Researcher: The target is a VWA domain-containing protein from Bacteroidota, possibly one domain of a longer chain. The binder is an antibody Fv. Residues are counted straight along each chain as shown, not by an antibody scheme.
Target sequence: MRIILLLADTQGWLNEMGSQVIHSIQTAAKKLFSNKTYRLSVTAFAHIIERHYYKTLRHPGTGKFDVSLSEILQLIKDAATIDPQPMKGSVYFKRSLALSTAIGINKNGESSHTLTVISDEAGNIITAYPE
Starting design: VH: QVQLQESGPGLVAPSQSLSITCTVSGFSLTRYSVNWVRQPPGKGLEWLGMISIDGETSYNSALKSRLSISKDNSKSQVFLKMNSLHTDDTARYYCARLAAAERDYWGQGTTVTVSS VL: DIVLTQSPASLSASVGETVTITCRASGNDDEFIAWYQQKQGKSPQLLVYYTDMLADGVPSRFSGSGSGTQYSLKINSLQPDDFGSYYCQHLFDPFTFGGGTKLEIK
How does this starting design sit?

Modeller: VH covers one side of the site. Its Ser33 hydrogen-bonds to target Glu121, Ala101 meets Asp120, and Glu102 forms a salt bridge with target Lys31. VL covers the other side: Glu31 and Asp52 pair with target Arg51, Tyr50 packs on His47, Ile126 and Thr127, and Phe95 packs on the loop from Gly89 to Val91. Every verdict here, like every contact, is a structure-prediction model's reading of the interface, not a laboratory measurement.

Researcher: Take VH A100P/A101G, both in CDR-H3, with VL F95G in CDR-L3. What happens?

Modeller: This variant is predicted to weaken binding greatly, so the starting design remains the working design. The model no longer places the complex dependably. Before the swaps, VH Ala101 contacts target Asp120 and VL Phe95 packs on Gly89, Ser90 and Val91. Glycine has no side chain to replace that phenylalanine packing, which may contribute, but the three swaps can't be separated.

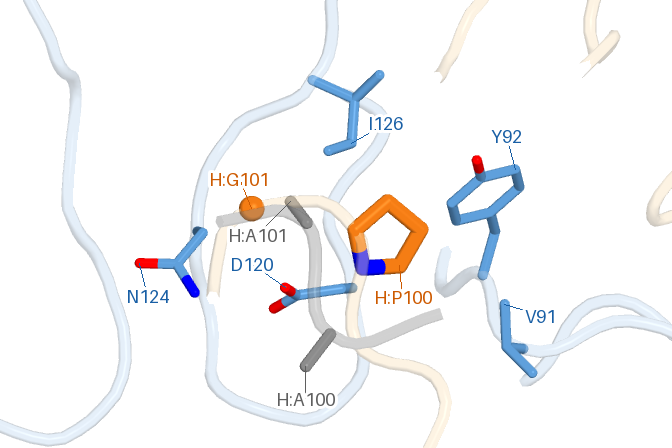
Close-up of VH A100P/A101G, with the old side chains in gray, the new ones in orange, and target residues Val91, Tyr92, Asp120, Asn124 and Ile126 in blue. Here and below, any dashes link polar atoms that lie close in one sampled model; some don't hold up in repeat predictions, and the text doesn't count them.

Researcher: Next is VL E31D in CDR-L1, one acid for another.

Modeller: That swap alone is predicted to strengthen binding, and Asp31 joins the working design. The salt bridge with target Arg51 is there before and after. The acid keeps its charge on a shorter side chain, which perhaps suits the space better, though the contact list shows no difference.

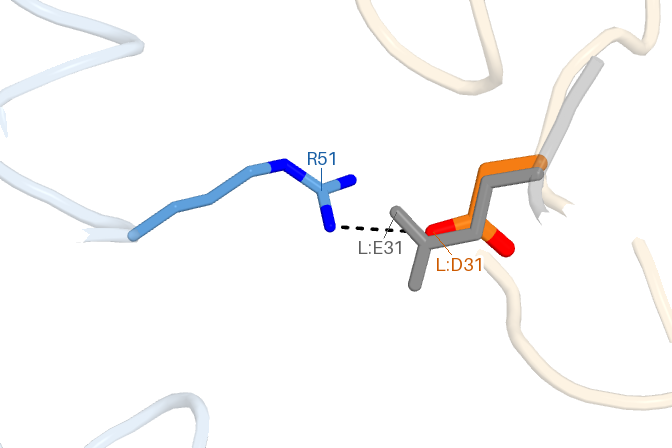
Close-up of VL E31D beside target Arg51.

Researcher: What about VL T51D/D52E/L91W, two neighbours in CDR-L2 plus one residue in CDR-L3?

Modeller: Binding is predicted to weaken greatly, and the working design stays as it is. No reliable placement survives. In the working design, Asp52 bonds to target His47 and Arg51, Leu91 packs on target Tyr92, and Thr51 only grazes Arg51. Glutamate keeps the charge at 52 but is longer, and tryptophan is much bulkier than leucine, so poor fit is a plausible cause. Which swap matters most is unknown.

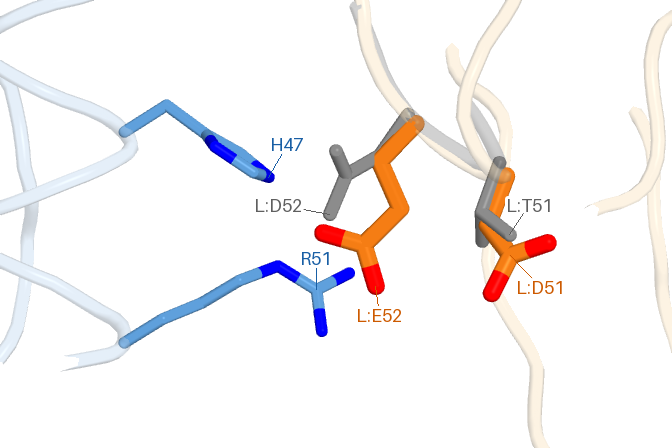
Close-up of VL T51D/D52E near target His47 and Arg51, with the variant laid onto the earlier design's pose.

Researcher: Now VH E102A in CDR-H3 together with VL F95V in CDR-L3.

Modeller: Again a large predicted weakening; neither swap is kept. The pose becomes unreliable. Glu102 had paired with target Lys31 and packed on Asn124, while Phe95 covered Gly89, Ser90 and Val91. Alanine removes a charge and valine offers less surface, so both may cost something.

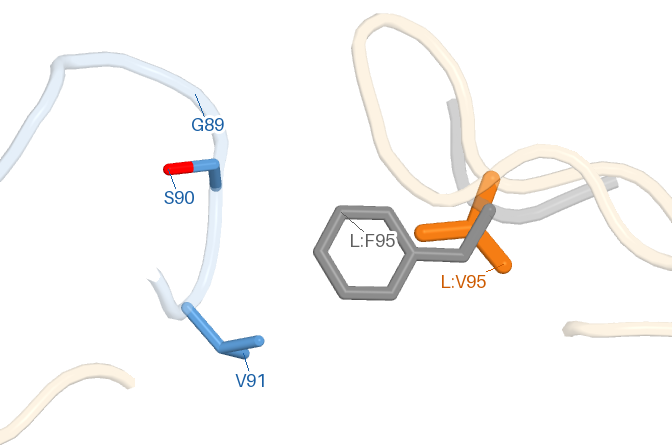
Close-up of VL F95V near target Gly89, Ser90 and Val91, with the variant laid onto the earlier design's pose.

Researcher: Consider VH S33T in CDR-H1 with VL D52N in CDR-L2.

Modeller: This pair is predicted to weaken binding, though less drastically, and the working design is unchanged. Thr33 keeps both hydrogen bonds to target Glu121 and adds packing on Val91. Asn52 keeps its hydrogen bond to target His47 but loses the salt bridge with Arg51. The missing negative charge is the likelier cause, but the swaps come together.

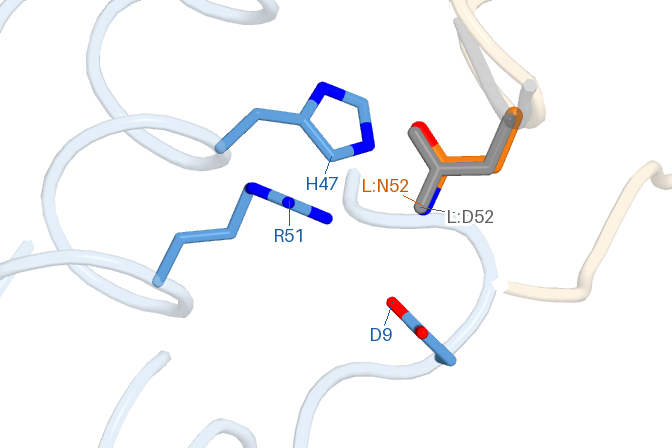
Close-up of VL D52N with target Asp9, His47 and Arg51.

Researcher: And VH E102H with VL Y50T/T51D, so CDR-H3 and CDR-L2 change at once?

Modeller: Predicted binding weakens greatly, and nothing carries forward. The model finds no trustworthy arrangement. The working design has Glu102 bridged to target Lys31 and Tyr50 packed on Ile126 and Thr127. Histidine lacks glutamate's negative charge, and threonine lacks tyrosine's aromatic ring; either loss could contribute.

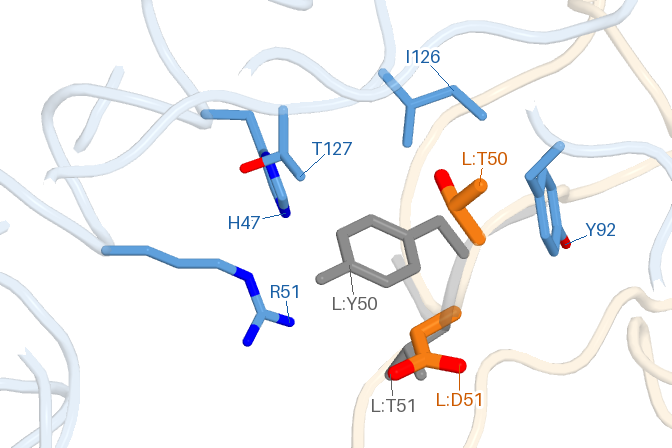
Close-up of VL Y50T/T51D near target His47, Arg51, Tyr92, Ile126 and Thr127, with the variant laid onto the earlier design's pose.

Researcher: Next, VH I53L in CDR-H2 with VL D93N/F95H in CDR-L3.

Modeller: The trio is predicted to strengthen binding, and all three swaps enter the working design. Ile53 had only slight contact with target Phe93 and Glu121; Leu53 packs on Leu32, Phe33 and Phe93, a natural match of hydrophobic surfaces. Asn93 keeps its backbone pairing with Gly89. His95 gives up phenylalanine's packing on Gly89, Ser90 and Val91 for a side-chain hydrogen bond to the Gly89 backbone. The credit can't be divided.

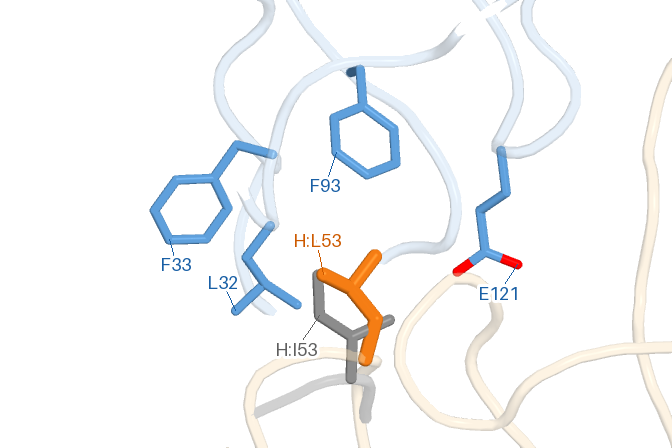
Close-up of VH I53L with target Leu32, Phe33, Phe93 and Glu121.

Researcher: What do VH R31S in CDR-H1 and VL Y50L in CDR-L2 do?

Modeller: They are predicted to weaken binding greatly, so the working design keeps Arg31 and Tyr50. Ser31 loses arginine's hydrogen bond to the target's Ser34 backbone. Leu50 still packs on His47 and Ile126 but no longer on Thr127. Leucine is hydrophobic yet not aromatic, which may matter here. VH Ala101 also loses its backbone hydrogen bond to target Asp120.

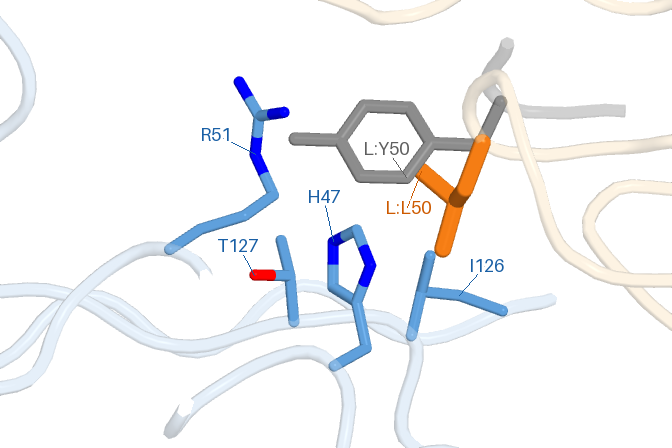
Close-up of VL Y50L with target His47, Arg51, Ile126 and Thr127.

Researcher: Then VH L98F in CDR-H3 with VL F92L in CDR-L3.

Modeller: Binding is predicted to strengthen, and both swaps are adopted. Neither makes an obvious new contact: Phe98 grazes target Val91 just as Leu98 did, and Leu92 keeps Met87 but drops Ser90. Elsewhere, unchanged VL Asp30 gains a salt bridge with target Lys107, a sensible pairing of opposite charges that may help offset some lost packing.

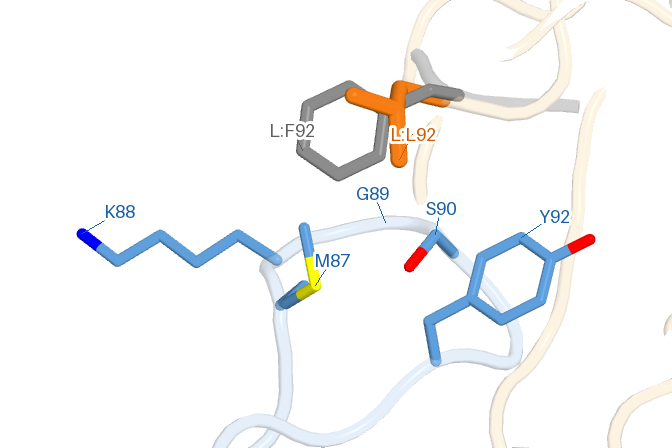
Close-up of VL F92L with target Met87, Lys88, Gly89, Ser90 and Tyr92.

Researcher: Suppose VL H95F puts phenylalanine back in CDR-L3, by itself.

Modeller: That single swap is predicted to weaken binding greatly, and His95 stays. The dependable pose disappears, along with histidine's hydrogen bond to the Gly89 backbone and its packing on Ser90. Losing a polar partner may be the reason. Still, Phe95 sits acceptably in the starting design, so this preference may depend on the surrounding swaps.

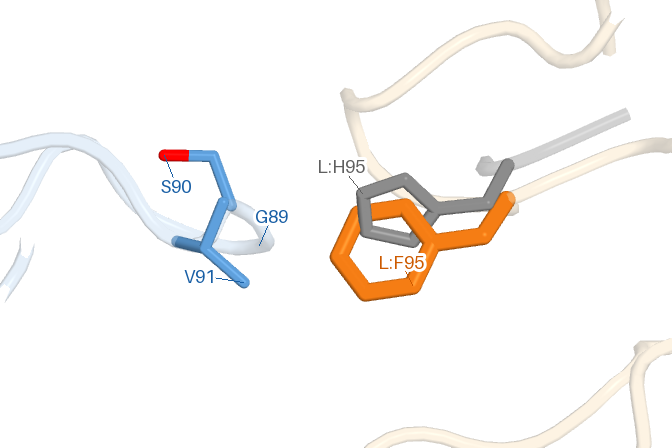
Close-up of VL H95F with target Gly89, Ser90 and Val91.

Researcher: How about VL F32I in CDR-L1 with L91F in CDR-L3?

Modeller: The pair is predicted to weaken binding, and the working design holds. The whole pose shifts. Phe32 had packed on target Met87 and Tyr92; Ile32 packs on His47 instead. Phe91 reaches Ile126 and makes a backbone hydrogen bond to Tyr92. Meanwhile Asp30 and Asp31 lose their salt bridges with Lys107 and Arg51, and those broken charge pairs probably hurt.

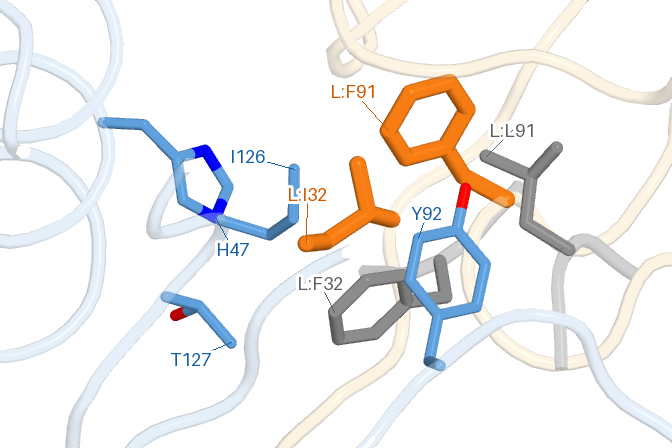
Close-up of VL F32I/L91F with target His47, Tyr92, Ile126 and Thr127, with the old binder laid onto the new pose.

Researcher: VH S58Y in CDR-H2, tested alone?

Modeller: Predicted binding is about the same, so the working design keeps Ser58. Serine only grazes target Gly89, whereas Tyr58 packs on Lys88 and Gly89. The larger side chain adds contact, but the prediction shows no clear benefit from it.

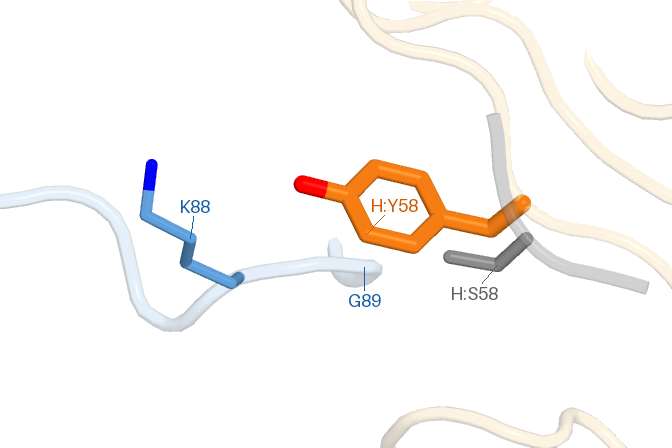
Close-up of VH S58Y with target Lys88 and Gly89.

Researcher: And VL Y50Q, also alone, in CDR-L2?

Modeller: It is predicted to weaken binding greatly; Tyr50 remains. On paper Gln50 looks busy, with hydrogen bonds to target His47, Arg51 and the Ile126 backbone, but packing on Thr127 is gone. Asp30 also loses its salt bridge with Lys107. Losing the aromatic ring is a reasonable suspect, though the contacts don't fully explain so large a drop.

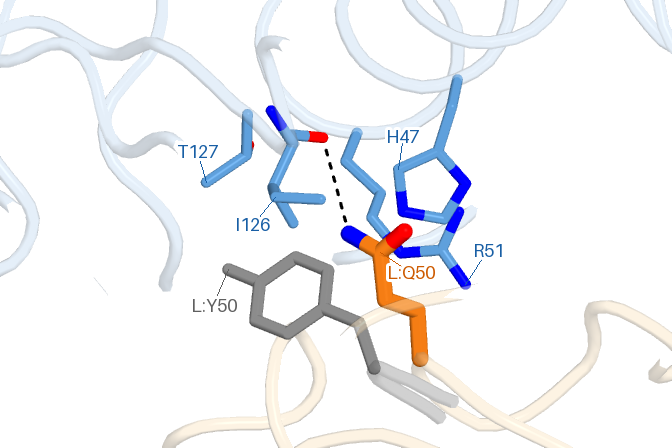
Close-up of VL Y50Q with target His47, Arg51, Ile126 and Thr127.

Researcher: Now VH S58D/F98L, one swap in CDR-H2 and one in CDR-H3.

Modeller: This variant is predicted to weaken binding, and the working design is retained. Asp58 packs on target Gly89, while Leu98 makes only slight contact with Val91 and Glu121. Away from the swaps, the Asp30–Lys107 salt bridge and Ala101's backbone hydrogen bond to Asp120 disappear. Those losses may account for the drop, but not for which swap causes it.

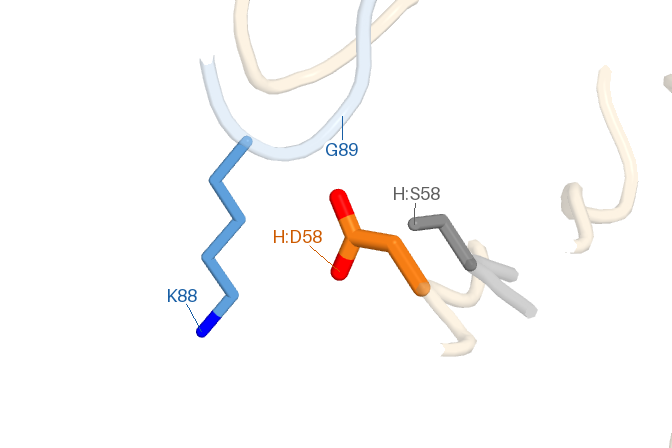
Close-up of VH S58D with target Lys88 and Gly89.

Researcher: Finally, VH S58Y in CDR-H2 with VL M53I in CDR-L2 and L91T/P94G in CDR-L3.

Modeller: Together they are predicted to strengthen binding, and all four are adopted. Tyr58 again packs on target Lys88 and Gly89. Ile53 keeps His47 but leaves Ala44, and Thr91 has only slight contacts where Leu91 packed on Tyr92. Gly94 gains a backbone pairing with Gly89, and VH Glu102 now bridges to Arg39. S58Y alone changes little, so the gain probably needs one or more of the VL swaps; which one is unresolved.

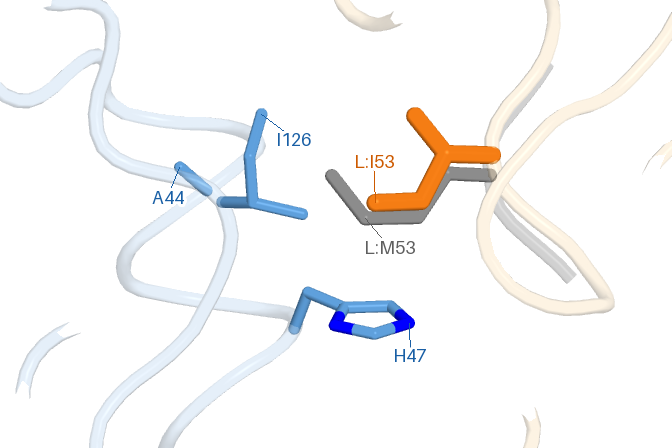
Close-up of VL M53I with target Ala44, His47 and Ile126.

Researcher: So which design is best overall?

Modeller: This last one, predicted to bind far more strongly than the starting design.
Final design: VH: QVQLQESGPGLVAPSQSLSITCTVSGFSLTRYSVNWVRQPPGKGLEWLGMISLDGETYYNSALKSRLSISKDNSKSQVFLKMNSLHTDDTARYYCARFAAAERDYWGQGTTVTVSS VL: DIVLTQSPASLSASVGETVTITCRASGNDDDFIAWYQQKQGKSPQLLVYYTDILADGVPSRFSGSGSGTQYSLKINSLQPDDFGSYYCQHTLNGHTFGGGTKLEIK

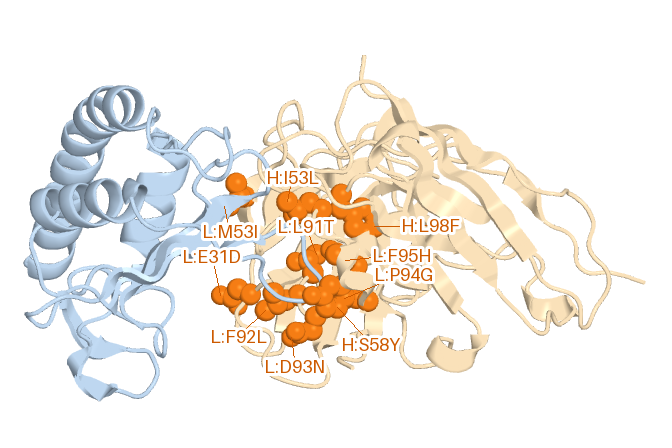
The whole final complex, with the target in pale blue, the binder in pale orange, and the side chains that differ from the start as orange spheres.

Researcher: What does this target want from a binder?

Modeller: The predictions favor acids facing its basic residues. In VL, Asp31 and Asp52 pair with target Arg51, and Asp30 with Lys107; Asp31 is the one isolated gain, while both changes at 52 come in weakened combinations. VH Glu102 also looks worth keeping, since alanine and histidine there appear only in much weaker variants.

VL position 50 wants tyrosine: threonine, leucine and glutamine all accompany large predicted losses, and glutamine does so alone. Extra hydrogen bonds don't make up for it. Hydrophobic Leu53 in VH suits the patch around target Phe93, though it arrives with other swaps.

Against the Gly89 loop, the predictions favor backbone pairing from VL Asn93 and Gly94, with His95 beside them. Glycine and valine at 95 appear only in much weaker combinations, and phenylalanine fails in the later setting. At VL 91, avoid large aromatics: both arrive in weakened variants, whereas threonine is tolerated. At VH 58, tyrosine is acceptable but no clear gain alone, and aspartate is doubtful.